# Designing an antibody Fv against a glyoxalase

The target is a glyoxalase from Actinomycetes.

Target sequence: MIRFACVTVDAADPYELAHWWAGATGWAVEEGAQAGDDQVMLQAPGAPGQPDVLFLRVPEGKSVKNRLHFDVEAAPGGSRDAEVERLVKLGAVPYEDHRAAEGGKGWMTLLDPEGNEFCICSNEAERAVTG

Starting Fv, with VH and VL each numbered sequentially: VH: EVQLVQSGAEVKKPGASVKVSCKASGYSSPYNWIYWVRQAPGQGLEWIGEINTQNQGTNFNEKFKSRATLTVDTSTSTAYLELSSLRSEDTAVYYCARSNKKDYWGQGTLVTVSS VL: DIQMTQSPSSLSASVGDRVTITCKASQNIKDYLAWFQQKPGKAPKGLIRSASSLYSGVPSRFSGSGSGTDFTLTISSLQPEDFATYYCQQFRNTPWTFGQGTKVEIK

Computed backbone of the complex, before any changes:
Amino acid sequence: MIRFACVTVDAADPYELAHWWAGATGWAVEEGAQAGDDQVMLQAPGAPGQPDVLFLRVPEGKSVKNRLHFDVEAAPGGSRDAEVERLVKLGAVPYEDHRAAEGGKGWMTLLDPEGNEFCICSNEAERAVTG
Amino acid sequence: EVQLVQSGAEVKKPGASVKVSCKASGYSSPYNWIYWVRQAPGQGLEWIGEINTQNQGTNFNEKFKSRATLTVDTSTSTAYLELSSLRSEDTAVYYCARSNKKDYWGQGTLVTVSS
Amino acid sequence: DIQMTQSPSSLSASVGDRVTITCKASQNIKDYLAWFQQKPGKAPKGLIRSASSLYSGVPSRFSGSGSGTDFTLTISSLQPEDFATYYCQQFRNTPWTFGQGTKVEIK
């Protein structure tokens, strides 16, 4: 049996990308991380038991779309569309808008500052709305 | 504690190649990035390039890209710099380094290029 | 490529002096700057990373400041073992360029 230990994201600048995702998630970057570090950990809060995200410096850039990506949602009390606006102001790039799908409860694909695709989805409360 | 131990001094003729080794020993862990720096006599430090020890990808100072080859042998924890088509201006001390959260430098390898 | 220019190229000082060395980047490197000390016949030794963070074991008389393009290394009270050449290096973009060095000599 195996368990997920963390999710690893290859990056050109782990420090800067980790801090961007810290702003996106509200998670903390590991204590002692410094500019130019080859490895930086973004630490998941203890609940709901999500894995840490490790950013690693690699020499190659992204050349094709990722075959793995994050699906994220607004925290309870937030909304998909408000988070899309916030993330774009933070530096995410709109990529594909599928929010009209599923009766308006679809997702928006954004790029992080290094061009990694991720999807912002409706949360449970938003999916539960019938009207 | 990691120690980086480099191969001994070399004397080469113009047009030859040299291969400098850099071995991790002591309290070593796998390298993530090893970079190479040289210093000509009486001169400053010049960055040559770097290699990622996990996937062997490289970045080079463009000045050296056509003549420099970086490799890693993970079974022996040894990185290599090979510099071809040597000229007299390549006379320098060549250092390997690991400069992330801890600053580890090799002791240097003098390469002398003379007729 | 990002050019790093140190000033002065050399200086003479006495034990106990306050020494200031500057490093200027040709473009914004944020705080992606390190300082190194090198003594004759020895490999460089890291002093400071992230413009202002001391490496472990580095004496507190060393300090770094600055961000963007202008950076300073300060030795608050020069000791006999501090006579050396000092280099800055940027880590913002490859190639990871060095400054030309500043030699600190006994007056």
């Amino acid at each position: 049996m195996i368990r997920f230990a963390c999710v690893t994201v290859d990056a050109a600048d782990p420090y800067e990308l980790a801090h961007w995702w810290a702003g996106a998630t509200g998670w903390a970057v590991e204590e002692g991380a410094q500019a130019g570090d080859d490895q930086v950990m973004l630490q998941a809060p203890g609940a709901p038991g999500q894995p840490d995200v490790l950013f690693l410096r690699v020499p190659e850039g992204k050349s094709v779309k990722n075959r793995l990506h994050f699906d994220v949602e607004a925290a309870p009390g937030g909304s998909r569309d408000a988070e899309v606006e916030r993330l774009v102001k933070l530096g995410a790039v709109p990529y594909e808008d599928h929010r009209a799908a599923e009766g308006g409860k679809g997702w928006m694909t954004l790029l992080d500052p290094e061009g990694n695709e991720f999807c912002i989805c409706s949360n449970e409360a938003e999916r539960a709305v019938t009207g | 504690e990691v120690q980086l131990v480099q191969s001994g001094a070399e004397v080469k003729k113009p047009g030859a190649s040299v291969k400098v080794s850099c071995k991790a020993s002591g309290y070593s862990s796998p390298y993530n990035w090893i970079y190479w720096v040289r210093q000509a006599p009486g001169q400053g430090l010049e960055w040559i390039g770097e290699i990622n020890t996990q996937n062997q990808g490289t970045n080079f100072n463009e000045k050296f890209k056509s003549r420099a080859t970086l490799t890693v042998d993970t079974s022996t924890s040894t990185a290599y710099l090979e510099l071809s088509s040597l000229r007299s201006e390549d006379t320098a001390v060549y250092y390997c380094a690991r400069s992330n959260k801890k600053d580890y430098w090799g002791q240097g390898t003098l390469v002398t290029v003379s007729s | 490529d990002i050019q790093m220019t140190q000033s002065p190229s050399s200086l003479s000082a006495s034990v106990g002096d306050r020494v200031t060395i500057t490093c200027k980047a040709s473009q914004n490197i944020k705080d992606y700057l390190a300082w190194f000390q090198q003594k004759p016949g020895k490999a460089p030794k890291g002093l400071i990373r992230s413009a202002s963070s001391l490496y472990s074991g580095v004496p507190s008389r060393f300090s770094g400041s600055g961000s963007g393009t202008d950076f300073t290394l300060t030795i608050s009270s020069l000791q006999p073992e501090d006579f050396a050449t000092y280099y800055c290096q940027q880590f913002r973009n490859t190639p990871w360029t060095f400054g030309q060095g500043t030699k600190v000599e006994i007056k």

Nothing here rests on measured binding; every structure and outcome is a computed prediction.

## 1. VL D31K

Would you expect VL D31K to push the predicted affinity up or down? Up, and this mutant becomes the reference, the design that later changes build on and are compared with.

In CDR-L1, aspartate and lysine alike only graze target A35. The new contacts lie elsewhere: VH N100 hydrogen-bonds to the backbone of target G36, while VL S50 and S53 settle against target A35 and Q34, respectively. Replacing a negative charge with a positive one plausibly suits this acidic surface.

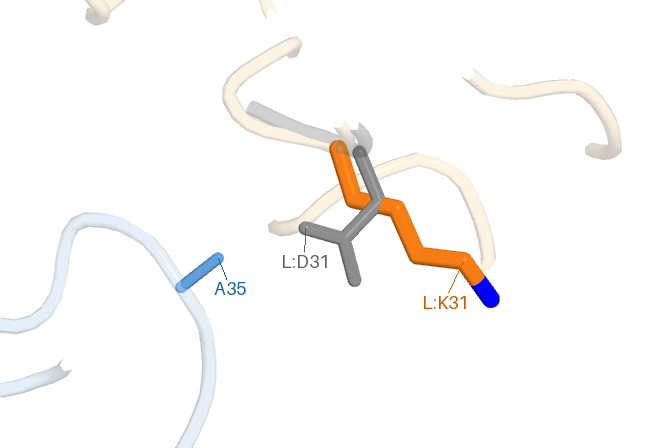
VL D31K beside target A35, with the old side chain gray, the new one orange and the target blue. Dashes in these pictures mark polar contacts in a single prediction; only those that persist from model to model count as bonds in the text.

## 2. VH W33Y

Is the VH W33Y mutant predicted to hold the target as well as the reference? No, far less well.

The CDR-H1 tryptophan lies against target D38, R57, V58 and P59 and hydrogen-bonds to the backbone of R57. With tyrosine, the complex cannot be modelled reliably, so its contacts are unknown. An aromatic ring alone seems insufficient; the indole's breadth and hydrogen-bond donor probably matter.

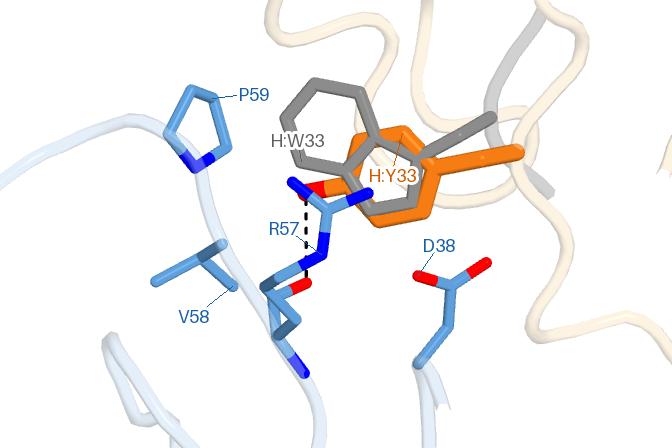
VH W33Y with target D38, R57, V58 and P59.

## 3. VL S50D

Could VL S50D strengthen binding? No, it is predicted to weaken it sharply.

This CDR-L2 serine rests against target Q34 and A35 and hydrogen-bonds to the backbone of A35. The mutant yields no trustworthy arrangement of the complex. Aspartate may be too large for the spot, and its charge may be unwelcome beside a loop carrying target D37.

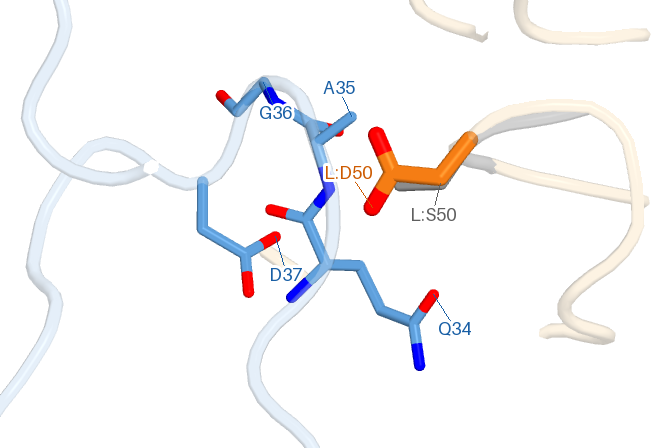
VL S50D overlaid on the reference pose, with target Q34, A35, G36 and D37.

## 4. VH N52F

How does VH N52F stack up against the reference on predicted binding? It comes out ahead and becomes the new reference.

The CDR-H2 asparagine only brushes target R57, whereas phenylalanine lies against target L56, V58 and P59. Covering these nonpolar side chains with a hydrophobic ring is the likely source of the gain.

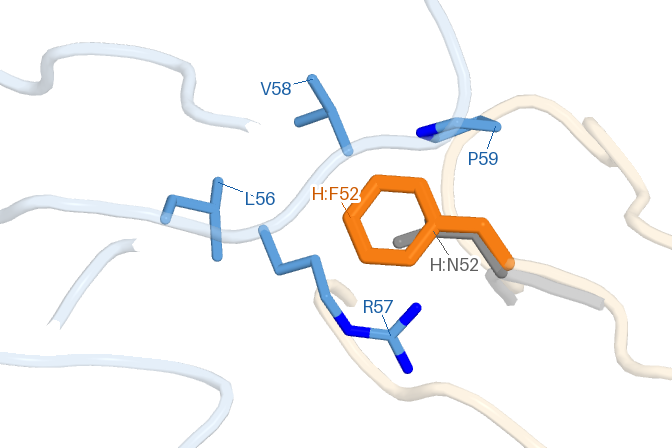
VH N52F with target L56, R57, V58 and P59.

## 5. VH S28T and VL S50G

What is the likely effect of VH S28T together with VL S50G? A gain in predicted binding, so both changes join the reference.

Neither serine nor threonine at VH 28, in CDR-H1, keeps in contact with the target. Glycine at VL 50 gives up serine's hydrogen bond and only skims target Q34 and A35. These contacts do not explain the gain. Glycine might ease a tight fit, but neither change can be credited separately.

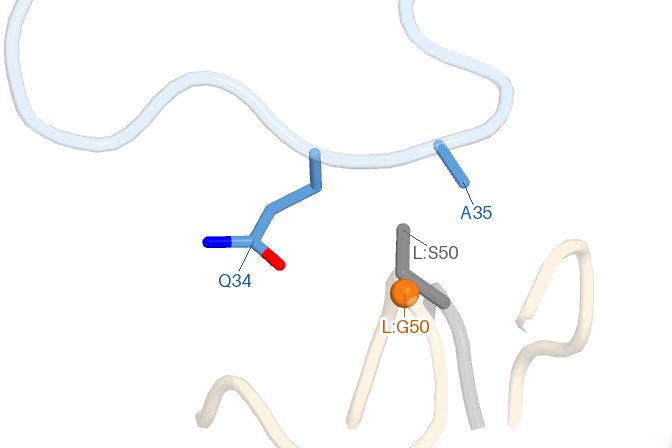
VL S50G with target Q34 and A35.

## 6. VH Y31R

Which is predicted to bind more tightly, the VH Y31R mutant or the reference? Neither; they look equivalent, and tyrosine stays.

Both residues at this CDR-H1 position lean on target L56 and hydrogen-bond through their own backbone to target Q39. That bond needs no particular side chain, and arginine's long stem can presumably stand in for the ring.

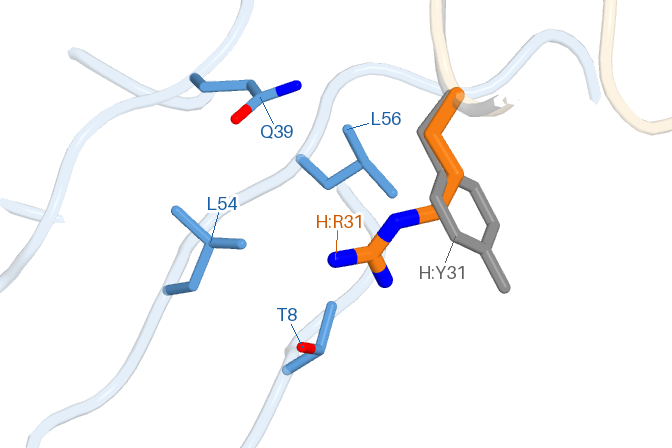
VH Y31R with target T8, Q39, L54 and L56.

## 7. VH G57K and VL G50W

Do you think VH G57K with VL G50W moves the computed affinity up or down? Down, by a long way.

In the reference, VH G57 in CDR-H2 just reaches target P59, and VL G50 skims target Q34 and A35. The mutant cannot be placed on the target with confidence. Crowding by tryptophan would fit the earlier results at VL 50, though the lysine could also be responsible.

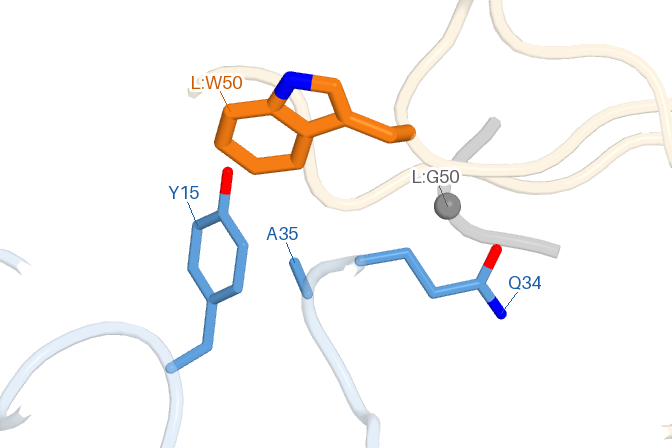
VL G50W with target Y15, Q34 and A35.

## 8. VL Y32R

Does the VL Y32R mutant keep the reference's grip on the target? No, it is predicted to hold on less well.

The CDR-L1 tyrosine hydrogen-bonds to target D13 and lies across D13, A35 and G36. Arginine forms salt bridges with target D13 and E16 but stays packed only against A35. Meanwhile, VL R92 loses its bridge to target D13, and VH N100 loses a hydrogen bond to target D38. Charge pairing apparently cannot replace the ring's fit.

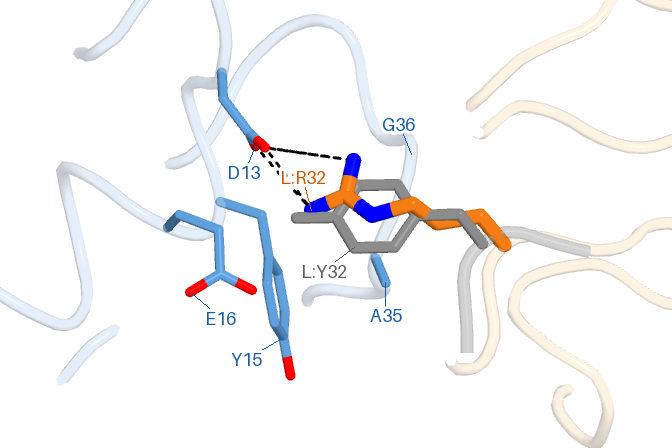
VL Y32R with target D13, Y15, E16, A35 and G36.

## 9. VH F52V and VH N59D

Could VH F52V with VH N59D boost binding? No, the prediction is a large loss.

Both sit in CDR-H2. Valine still meets target P59 but loses phenylalanine's contact with V58. Aspartate at VH 59 gives up asparagine's glancing contact with target R57 and forms no salt bridge, and VH N100 loses a hydrogen bond to target D38. Reduced hydrophobic cover is a reasonable suspect, although the two changes cannot be separated.

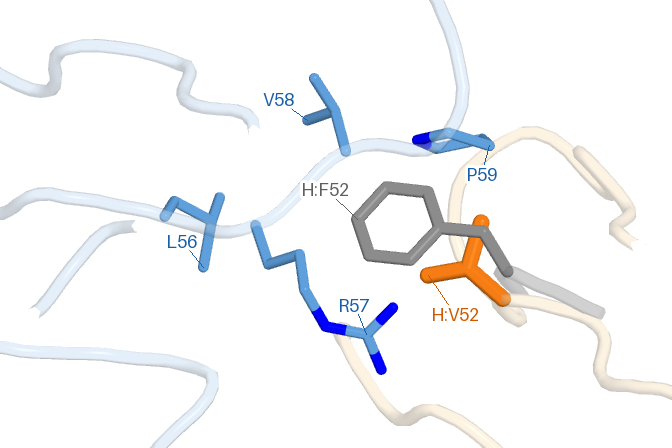
VH F52V with target L56, R57, V58 and P59.

## 10. VH W33D

Where does VH W33D stand against the reference on modelled binding? Far behind it.

Aspartate makes a salt bridge with target R57, but it sits near the like-charged target D38 and loses tryptophan's broad packing and its hydrogen bond to the target backbone. VH F52 and VL W96 now press against target R57, while hydrogen bonds from VH Y31 to target Q39 and VH N100 to target D38 disappear. Since tyrosine also fares badly here, losing the indole is the likeliest common cause.

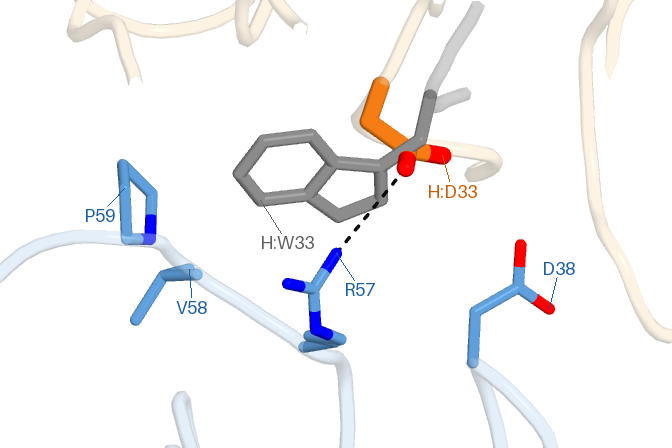
VH W33D with target D38, R57, V58 and P59.

## 11. VL Y32F and VL R49D

What would you expect from VL Y32F combined with VL R49D? A loss in predicted binding.

Phenylalanine keeps the ring's packing and adds target E16, but cannot hydrogen-bond to D13. At framework position VL 49, aspartate still meets target Q34, yet loses arginine's hydrogen bond to the target G32 backbone and turns a salt bridge with target D37 into a meeting of like charges.

CDR-H3 contacts shift too. VH N100 lets go of target G36 and D37 and now bonds to D38 through its own backbone, while VH S99 and K101 gain hydrogen bonds to target D38 and the G32 backbone, respectively. Repulsion is a plausible cause of the loss, but the missing hydroxyl may contribute.

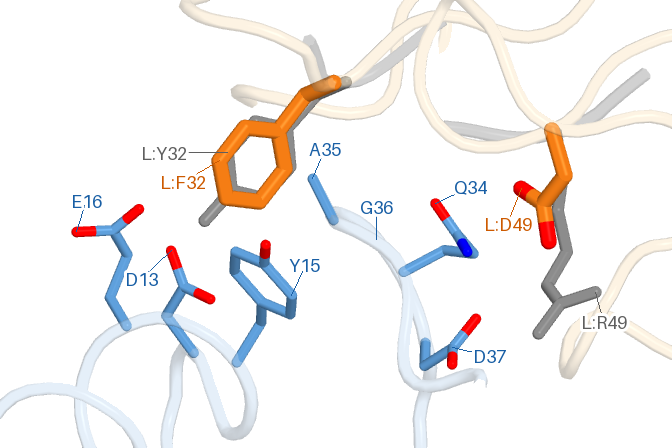
VL Y32F and VL R49D with target D13, E16, Q34, A35, G36 and D37.

## 12. VL R92Y

Compare the VL R92Y mutant with the reference: which has the tighter predicted binding? They look about the same, and arginine stays.

Tyrosine at this CDR-L3 position makes no lasting target contact, so the salt bridge with target D13 goes, as does a hydrogen bond from VH N100 to target D38. Both seem dispensable, which makes them weak explanations for the earlier losses.

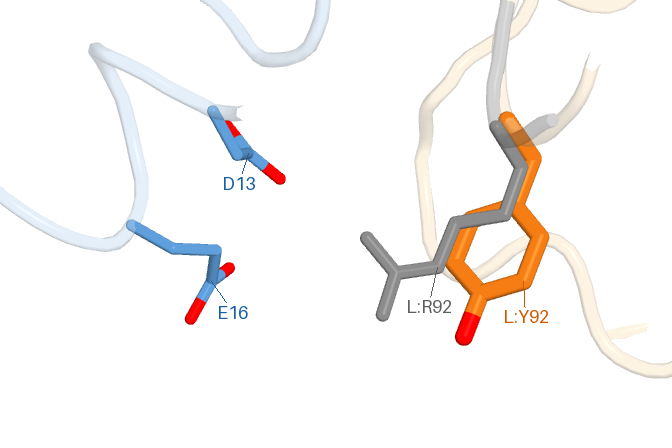
VL R92Y with target D13 and E16.

## 13. VL S53G and VL W96Y

In your view, does VL S53G with VL W96Y raise or lower the predicted affinity? Neither, it seems, and the reference stands.

Glycine in CDR-L2 loosens serine's contact with target Q34. In CDR-L3, tyrosine only brushes target R57, as tryptophan does, and VL R92 gains a salt bridge with target E16. Either both positions are tolerant or small effects cancel.

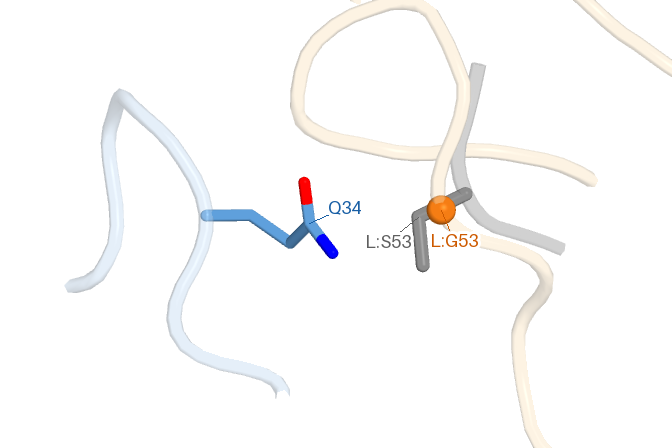
VL S53G with target Q34.

## 14. VL Y32K

Does the VL Y32K mutant hold the target as well as the reference does? No, its predicted hold is weaker.

Lysine forms a salt bridge with target D13 and rests on A35, but loses tyrosine's packing against D13 and G36. The links from VL R92 to target D13 and VH N100 to target D38 drop out again. The echo of VL Y32R suggests that this site favors tyrosine's shape over a flexible positive side chain.

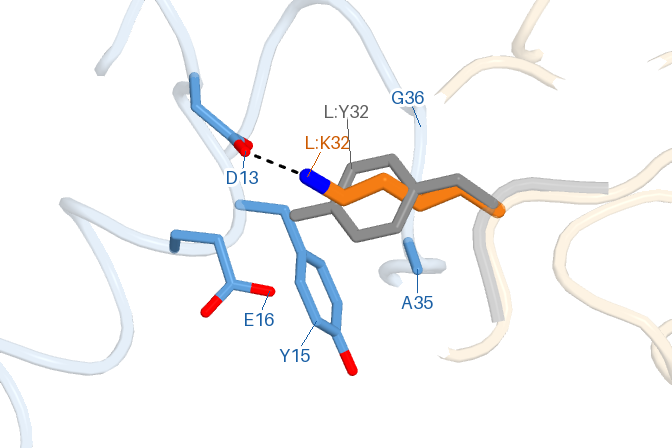
VL Y32K with target D13, Y15, E16, A35 and G36.

## What the predictions favor

The best design is mutant 5, which carries VH S28T, VH N52F, VL D31K and VL S50G. It is predicted to bind far better than the starting Fv, and its interface is modelled with confidence.

Final Fv: VH: EVQLVQSGAEVKKPGASVKVSCKASGYTSPYNWIYWVRQAPGQGLEWIGEIFTQNQGTNFNEKFKSRATLTVDTSTSTAYLELSSLRSEDTAVYYCARSNKKDYWGQGTLVTVSS VL: DIQMTQSPSSLSASVGDRVTITCKASQNIKKYLAWFQQKPGKAPKGLIRGASSLYSGVPSRFSGSGSGTDFTLTISSLQPEDFATYYCQQFRNTPWTFGQGTKVEIK

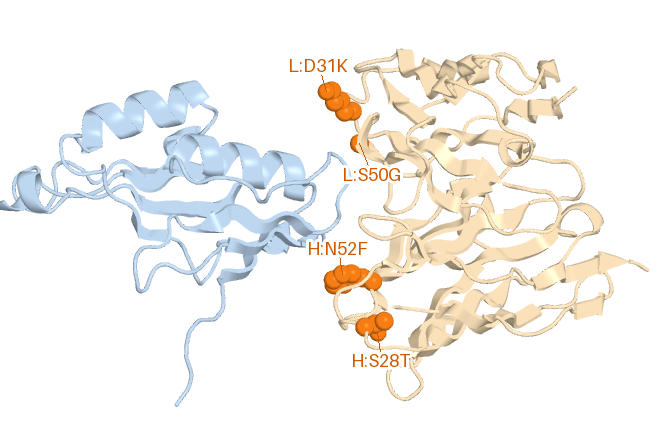
The final complex, with the target pale blue, the Fv pale orange and the changed side chains as orange spheres.

The predictions favor aromatic side chains at the heart of the interface: tryptophan at VH 33 against target D38 and R57 to P59, phenylalanine at VH 52 over target V58 and P59, and tyrosine at VL 32 across target D13, A35 and G36. VL 50 does best when small, with glycine in the best design.

Around these, the favored design complements a mostly acidic surface. VL K30, VL R49 and VH K101 pair with target E16, D37 and E30, respectively, and lysine is preferred to aspartate at VL 31. VH E50 pairs with the basic target R57, while VH N55 and N100 add hydrogen bonds. None of these salt-bridging or hydrogen-bonding residues is changed alone, so their individual worth is uncertain. VH 31 and VL 92 tolerate the changes tried, as do VL 53 and 96 together.

The predictions argue against replacing VH W33, trading VL Y32 for a positive charge, or putting aspartate at VL 50. Paired changes also cast doubt on bulk at VL 50, a smaller residue at VH 52 and a negative charge at VL 49. Wherever a well-fitted ring is exchanged for a salt bridge here, predicted binding falls.